# Nanobody mutations at the interface with Protein CENTRORADIALIS-like

The target is Protein CENTRORADIALIS-like from Arabidopsis thaliana.

Target sequence: MARISSDPLMVGRVIGDVVDNCLQAVKMTVTYNSDKQVYNGHELFPSVVTYKPKVEVHGGDMRSFFTLVMTDPDVPGPSDPYLREHLHWIVTDIPGTTDVSFGKEIIGYEMPRPNIGIHRFVYLLFKQTRRGSVVSVPSYRDQFNTREFAHENDLGLPVAAVFFNCQRETAARRR

Starting nanobody, numbered sequentially along the chain: QVQLVESGGGLVQPGRSLRLSCAASGYTLSKAYTAWYRQAPGKQRELVASISRKGKTKYADSVKGRFTISRDNGKNTVYLQMNSLKPEDTAVYYCNVNGYNYWGQGTQVTVSS

Co-folded model of the target and the binder:
């Protein structure tokens, strides 16, 4: 379908594998090391993504609060991801027009360490119903389910999303 | 090996009820997020109802108040009770469990006089 072929979240199967859709109602930018902005489908080395990035929310207002989720749907590898998903980061209560540093970190940033194939690392932004409304938090990172997390916390569909590709650094550098 | 078997579809008149079943083998549904999707000819697949591991349910606006999702952990089965069926509910209904890699063949529901 023509609409599907033009959306990088559809082409990259983030819509489908992780969430049912994205409203794209808010602009989110993710920047590593002050100068490496994440663009859909582009590859970043593990060494670039070692430390948490700046994540800016360009939209909403100071009365709106957002939840950030970072997840890997391609575990243990993309051809047979039977452990989907691996949770990498959750920050809640991010005020609109601010950035992730103003939120509450619920699950700490875990650097990507893909070993088998090229993995997608997906950032998702959800609008909360109110400050403090995210109360059902995961106790583990493996077999995380983004849809269920959003369902349990009444987060609805994501309002922004972006993903990058990443593989084991020695394999990436051989190309 | 995870297997999902949907059943309970059929041809019914408007206003009637059907109960769909999704029976799982090789996977425990009490530890799974389970959802019913439907796809009508020429339309995109849409979420109809979902039930979390903790039992929280959610529904599409188009079916809220008419459909009920439930889970019987003893039978490892998830149900969709569909009441007050309308022609607009005509679709193939699919069950999906954690991870979106596995879909059954679905069960056809046709609501027509």

All structures and binding changes here are predictions, scored by computer rather than measured in the lab.

## CDR2 and the target helix

The first variant of the binder is p.Ile51Arg/p.Lys58Arg. Ile51 only grazes target His151, while Lys58 rests against that histidine and forms a salt bridge with target Asp154. The variant is inferior by the score, so the starting design stays. With no reliable pose to inspect, one possibility is that arginine disturbs position 51, which usually faces a nanobody's core.

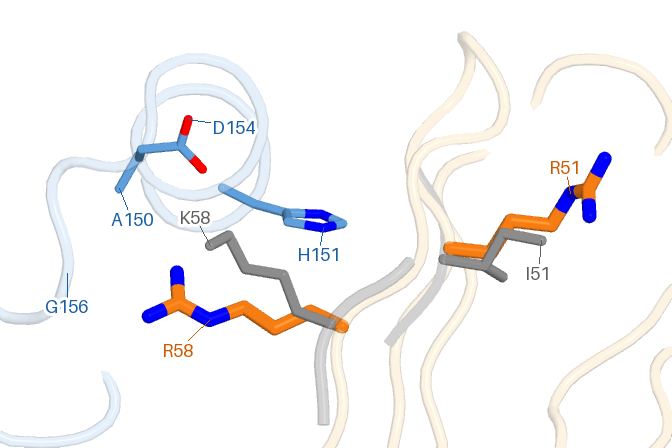
Mutations p.Ile51Arg/p.Lys58Arg near target His151 and Asp154, with old side chains gray, new ones orange and target residues blue. Throughout, dashed lines are the polar contacts of just the one model drawn; only those that persist from model to model count as bonds in the text.

In p.Ser52Thr/p.Thr57Ile, the original serine lies against target Glu148 and Glu152 and hydrogen-bonds to the latter; Thr57 skims target His151. The pair is predicted to strengthen binding and becomes the best design so far. Thr52 keeps the serine's contacts and also reaches His151, Ile57 stays peripheral, and binder Lys58 loses its salt bridge. Threonine's extra methyl may improve the fit, although neither mutation is tested alone.

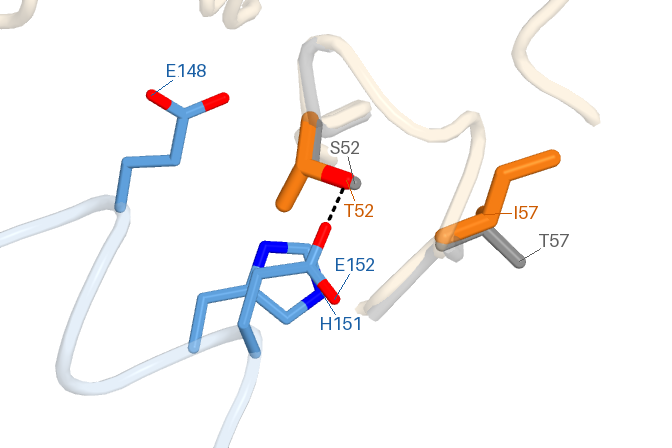
Mutations p.Ser52Thr/p.Thr57Ile beside target Glu148, His151 and Glu152.

Next, p.Thr52Asn/p.Arg53Ile/p.Lys56Leu replaces that threonine and two basic residues, which form salt bridges with target Glu148 (Arg53) and Asp154 (Lys56). This is expected to hurt badly, and it is dropped. No dependable pose emerges, but removing two positive charges opposite an acidic surface is a plausible cause.

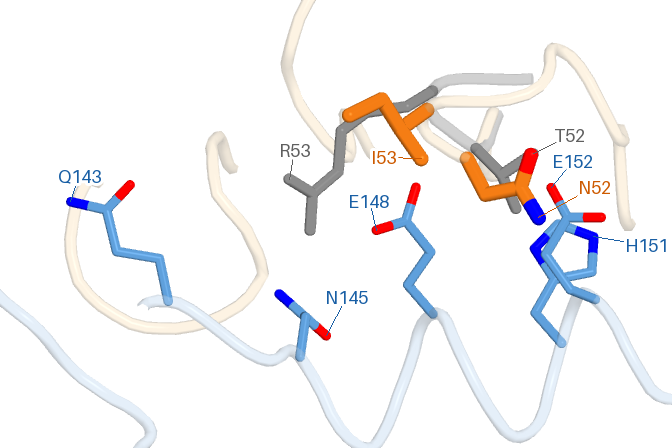
Mutations p.Arg53Ile/p.Thr52Asn laid onto the earlier design's pose, near target Glu148, His151 and Glu152.

## CDR3 and the edge of CDR2

Variant p.Lys58Leu/p.Asn101Pro changes a lysine that now just leans on target His151 and an asparagine that brushes target Pro81 and Arg84. The score is essentially unchanged, and neither mutation is kept. Leu58 sits against His151 and adds a backbone hydrogen bond to it, while Pro101 settles on Pro81. Extra contacts evidently need not improve a prediction.

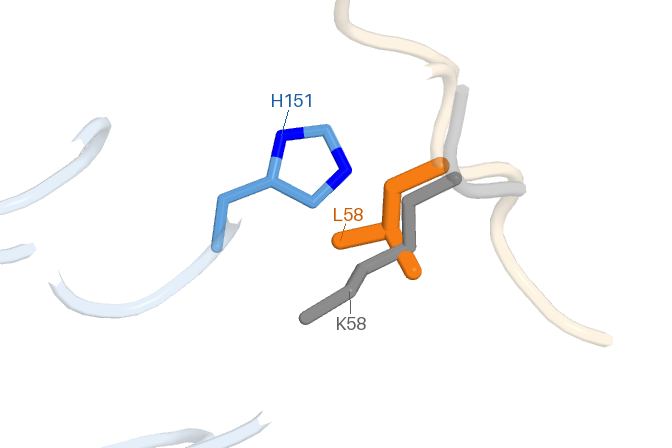
Mutation p.Lys58Leu next to target His151.

In p.Lys58Leu/p.Gly99Ser, the same leucine comes with a change at Gly99, whose backbone hydrogen-bonds to target Arg147. Predicted binding again holds level, leaving the best design so far in place. Leu58 behaves as before, and Ser99 hydrogen-bonds to target Asn145 and lies against Arg147, perhaps just trading one polar contact for another.

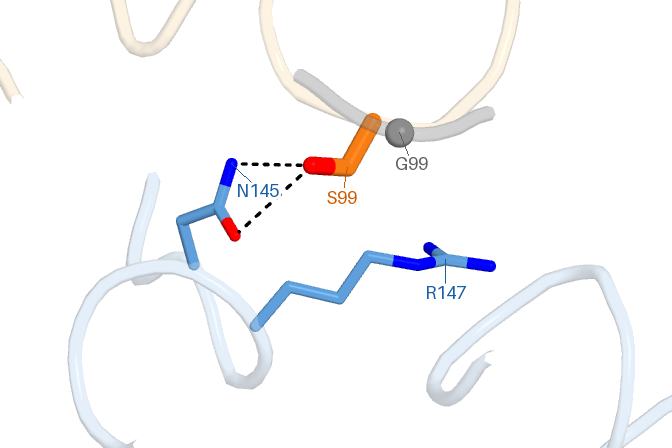
Mutation p.Gly99Ser with target Asn145 and Arg147.

Variant p.Lys58Leu/p.Gly99Ser/p.Asn101Pro combines all three, at the positions facing target His151, Arg147 and Pro81 respectively. It is superior by the score and is carried forward. Ser99 now hydrogen-bonds to target Asn145 and Arg147 and, through its backbone, to Arg84. Pro101 meets Pro81, and binder Tyr37 gains a hydrogen bond to Arg147. Since neither pair sufficed, the two CDR3 mutations probably cooperate, with proline restraining the loop in a shape that suits the serine.

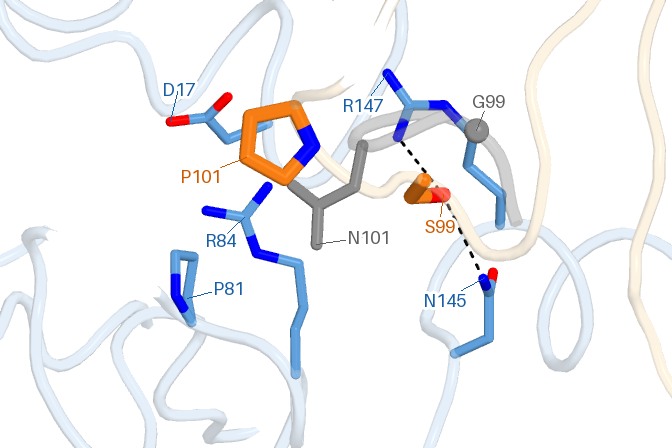
Mutations p.Gly99Ser/p.Asn101Pro among target Pro81, Arg84, Asn145 and Arg147.

## Tyrosines and hydroxyl groups across the loops

With p.Tyr33Phe/p.Lys56Tyr/p.Tyr100Phe, three contact residues change. Tyr33 lies over target Asn145, Arg147 and Glu148, and Lys56 pairs with target Asp154. Tyr100 rests on target Tyr82 and Arg84, hydrogen-bonding to the Tyr82 backbone. The variant is predicted to bind far more weakly and is set aside. Its pose is uncertain, so the loss cannot be divided between two missing hydroxyls and a missing charge.

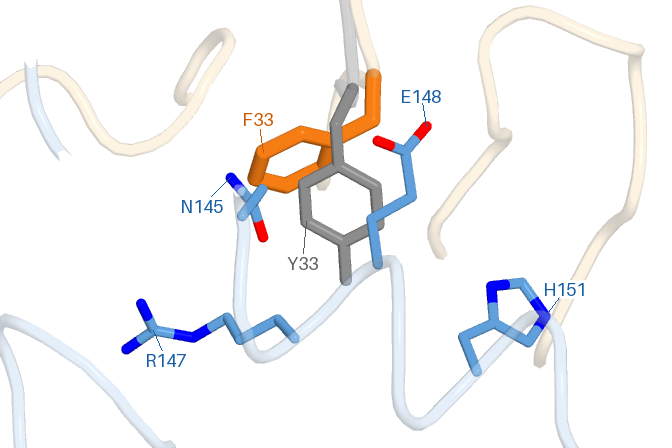
Mutation p.Tyr33Phe laid onto the earlier design's pose, by target Asn145, Arg147, Glu148 and His151.

Variant p.Lys56His/p.Ser99Ile/p.Tyr102Phe alters the lysine paired with target Asp154, the serine linking target Arg84, Asn145 and Arg147, and a tyrosine that hydrogen-bonds to target Asp80. It is greatly inferior by the score and goes no further. There is no trustworthy pose, though neither isoleucine nor phenylalanine can supply the side-chain hydrogen bonds of the residue it replaces.

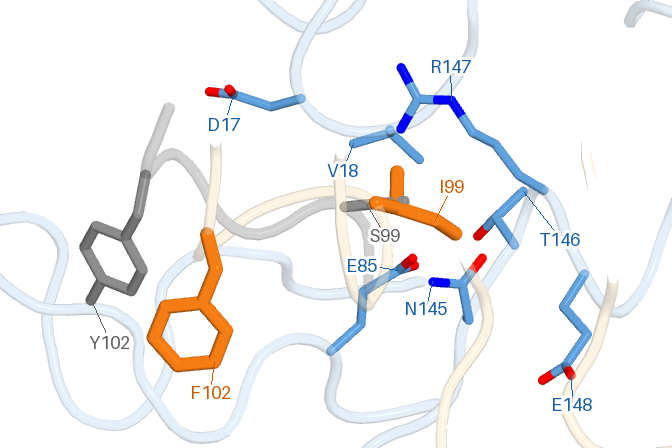
Mutations p.Ser99Ile/p.Tyr102Phe laid onto the earlier design's pose, near target Asp17, Asn145 and Arg147.

In p.Ser50Ala/p.Thr52Phe, Ser50 has only slight contact with target His151, whereas Thr52 fits among target Glu148, His151 and Glu152 and hydrogen-bonds to the last. The pair is predicted to weaken binding sharply and is discarded. Ala50 makes no lasting contact, and Phe52 touches the same three residues without the hydrogen bond. Binder Tyr33 also leaves target Arg147 and Glu148, suggesting that the bulky ring shifts the interface.

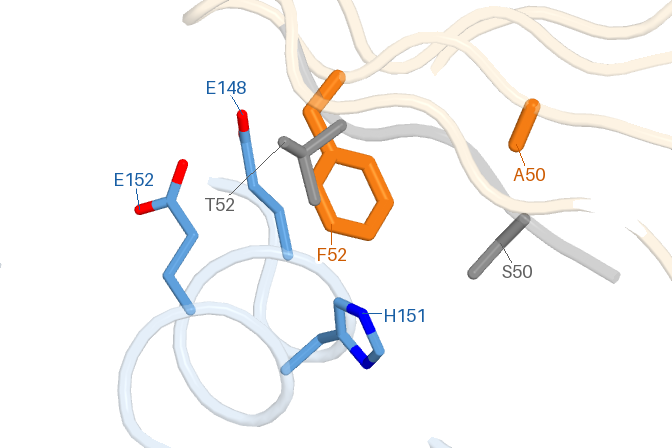
Mutations p.Thr52Phe/p.Ser50Ala facing target Glu148, His151 and Glu152.

## Around target His151 and Arg84

The single mutation p.Ile57Ser changes a residue whose backbone now hydrogen-bonds to target His151. It is expected to help, giving a new best design so far. Ser57 itself hardly contacts His151, but neighbouring binder Lys56 gains a hydrogen bond to that residue's backbone. The benefit may be indirect, with a polar residue letting the loop settle better than isoleucine does.

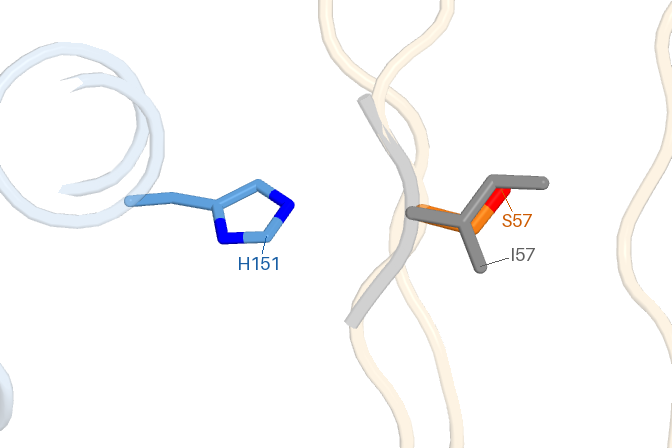
Mutation p.Ile57Ser beside target His151.

Variant p.Ser99Asp/p.Tyr100Trp replaces the serine bonded to target Arg84, Asn145 and Arg147, and the tyrosine lying on target Tyr82 and Arg84. Much weaker binding is predicted, so it is not adopted. Asp99 forms a salt bridge with Arg147 but comes close to target Glu85, a like charge. Trp100 lacks the hydrogen bond to Tyr82, and binder Tyr37 loses its hold on target Asp20 and Arg147. Repulsion and disruption may together outweigh the new bridge.

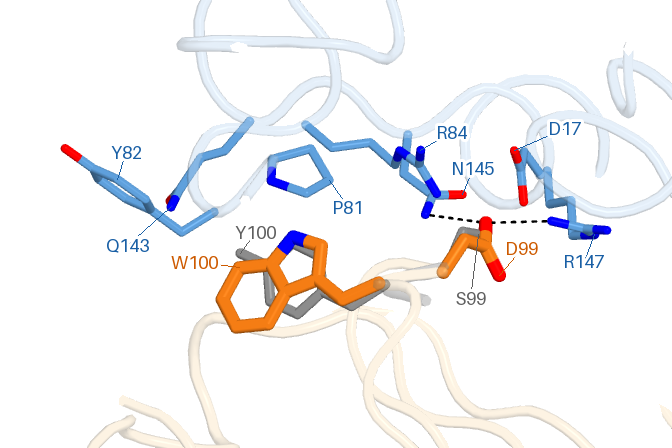
Mutations p.Ser99Asp/p.Tyr100Trp with target Tyr82, Arg84, Asn145 and Arg147.

In p.Leu58Asn/p.Tyr100Ala, the same tyrosine is cut back, and the leucine that touches and backbone-bonds to target His151 turns polar. The score scarcely moves, and the best design so far stands. Asn58 still lies against His151, while Ala100 only brushes target Arg84. The tyrosine's contacts thus appear dispensable, which points toward Asp99 in the previous loss, although tryptophan's bulk could also matter.

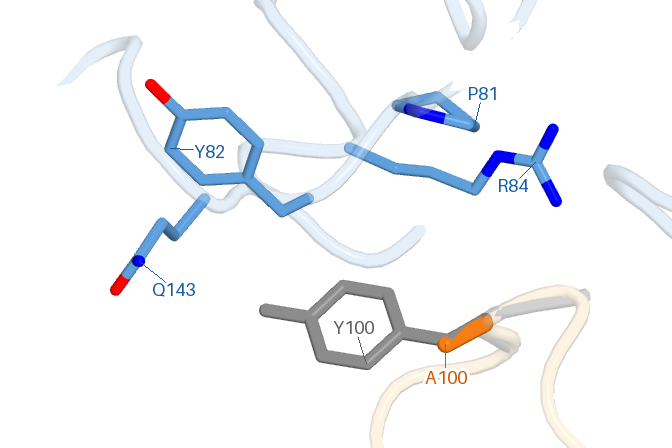
Mutation p.Tyr100Ala near target Pro81, Tyr82 and Arg84.

Variant p.Thr52Ser/p.Leu58Lys restores two starting residues, replacing side chains that both touch target His151. It is expected to hurt considerably and is not retained. Ser52 keeps the hydrogen bond to target Glu152 but loses His151, and binder Lys56 loses its bond to the His151 backbone. Lys58 regains the salt bridge to target Asp154. A close fit around the histidine seems worth more than that bridge, though the two reversions cannot be separated.

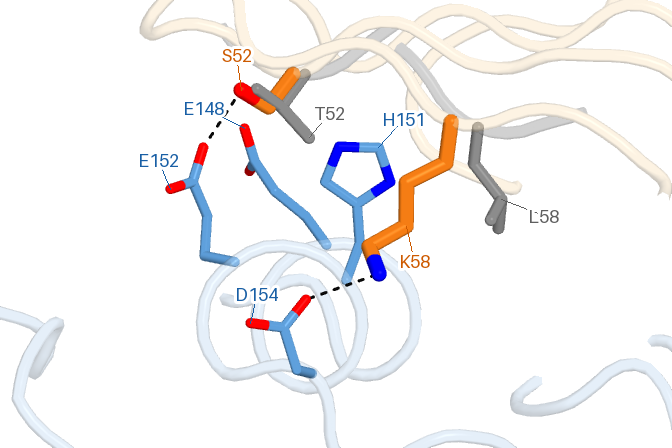
Mutations p.Thr52Ser/p.Leu58Lys with target Glu148, His151, Glu152 and Asp154.

Two serines change in p.Ser57His/p.Ser99Arg: one grazes target His151, and the other bonds to target Arg84, Asn145 and Arg147. The result is far inferior by the score and is left behind. His57 makes a backbone hydrogen bond to His151, while Arg99 reaches instead to target Gln143 and the Tyr82 backbone. Binder Tyr100, Pro101 and Tyr102 each lose a contact, suggesting that the long arginine displaces CDR3.

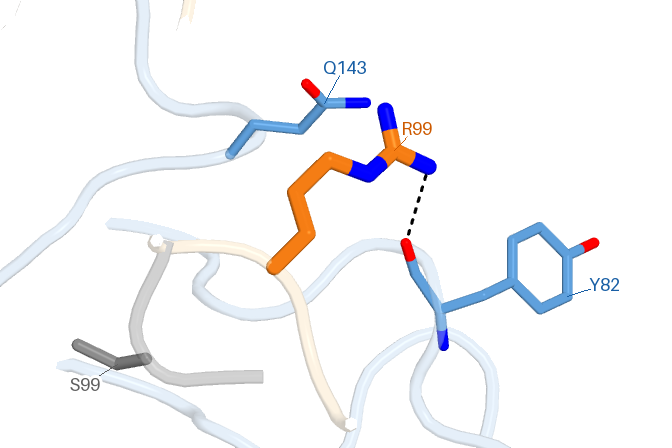
Mutation p.Ser99Arg near target Tyr82 and Gln143, with the old binder laid onto the new pose.

## CDR1 and CDR2 along target Asn145 to Asp154

Mutation p.Tyr33Leu, made alone, replaces the ring spanning target Asn145, Arg147 and Glu148. It is predicted to weaken binding greatly, so tyrosine stays. Leu33 reaches only Glu148. The site probably needs a broad side chain, and the earlier loss with phenylalanine leaves open whether the hydroxyl matters too.

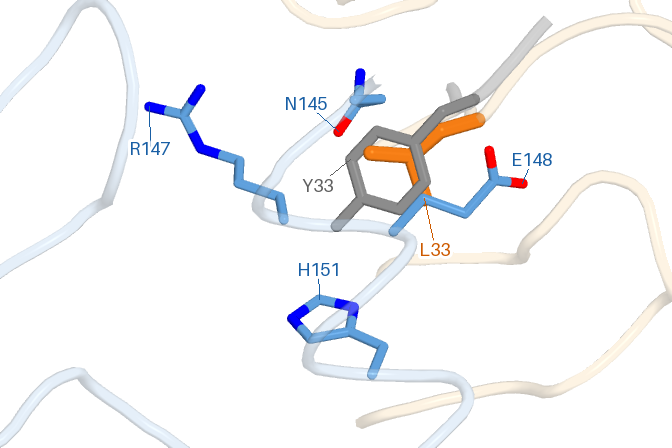
Mutation p.Tyr33Leu opposite target Asn145, Arg147, Glu148 and His151.

In p.Lys54Gln/p.Lys56Tyr, both original lysines lie against target Glu152. Lys54 also hydrogen-bonds to target Ser136, and Lys56 binds the target's His151 backbone and Asp154. The variant is predicted to bind much more weakly and is dropped. Both replacements barely reach the target, and several CDR3 contacts rearrange. Losing two positive charges beside this acidic patch is a likely explanation.

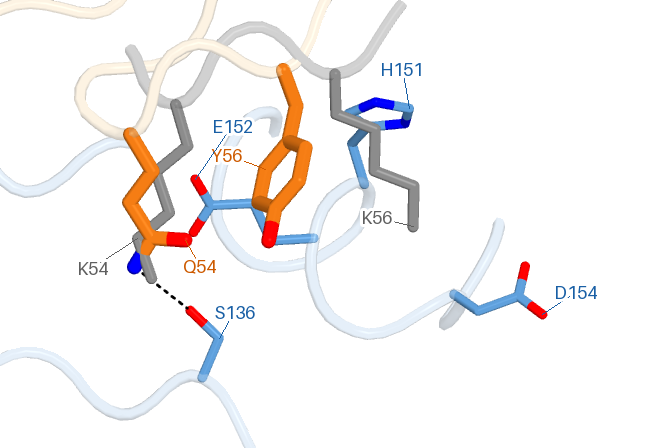
Mutations p.Lys56Tyr/p.Lys54Gln near target Ser136, His151, Glu152 and Asp154.

Variant p.Arg53Lys/p.Lys56His/p.Tyr100Leu changes the residues paired with target Glu148 and Asp154, plus the tyrosine on target Tyr82 and Arg84. Predicted binding is about the same, and nothing is carried forward. Lys53 preserves the salt bridge, His56 hydrogen-bonds to target Glu152, and Leu100 touches Tyr82. The Asp154 bridge therefore seems replaceable, and the earlier loss involving His56 more likely arose from Ile99 or Phe102.

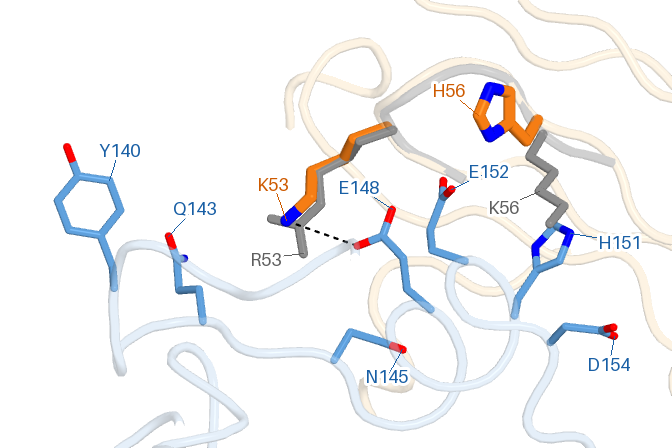
Mutations p.Arg53Lys/p.Lys56His along target Glu148, His151, Glu152 and Asp154.

Mutation p.Ser57Lys lengthens a residue that only skims target His151. It is neutral by the score, so serine remains. Lys57 bonds to His151 through its backbone, suggesting that this position has room for different polar side chains.

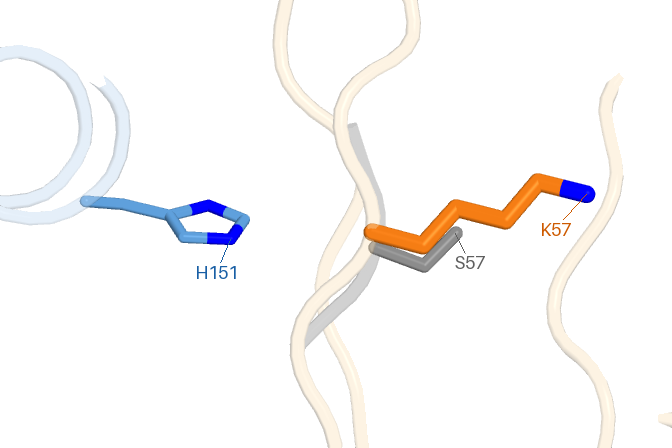
Mutation p.Ser57Lys next to target His151.

## What this target wants from a binder

The best design overall carries p.Ser52Thr/p.Thr57Ser/p.Lys58Leu/p.Gly99Ser/p.Asn101Pro. It is far superior to the start by the score, with a confidently predicted interface.

Final sequence: QVQLVESGGGLVQPGRSLRLSCAASGYTLSKAYTAWYRQAPGKQRELVASITRKGKSLYADSVKGRFTISRDNGKNTVYLQMNSLKPEDTAVYYCNVNSYPYWGQGTQVTVSS

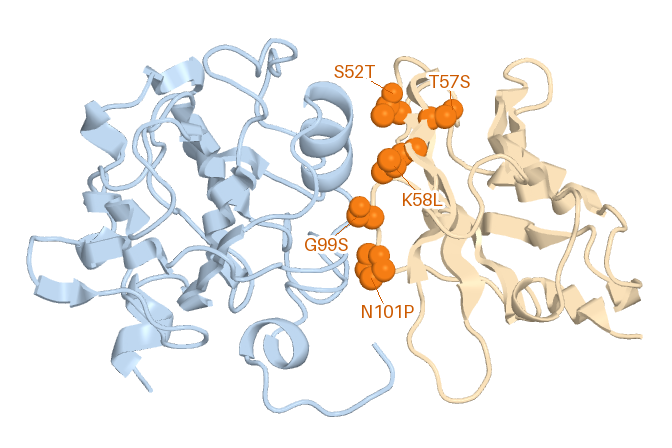
The final complex, with the target pale blue, the binder pale orange and side chains that differ from the start as orange spheres.

Against the target helix, the predictions favor a broad tyrosine at binder position 33 and a compact threonine at 52, which contacts target Glu148, His151 and Glu152. They favor a basic CDR2, with arginine or lysine at 53, lysine at 54, and lysine or possibly histidine at 56. Binder position 57 accepts serine or lysine, and 58 suits leucine or perhaps asparagine against target His151.

In CDR3, they favor a small, neutral hydrogen-bonding serine at 99, together with Pro101 against target Pro81. Position 100 tolerates smaller side chains. Binder Tyr37 and Tyr102 bond to target Asp20 and Asp80 respectively, though neither is tested alone.

The clearest thing to avoid is leucine at binder position 33. Variants with several mutations also argue against bulk at 52, arginine at 51, large or charged residues at 99, and removing two of CDR2's positive charges at once.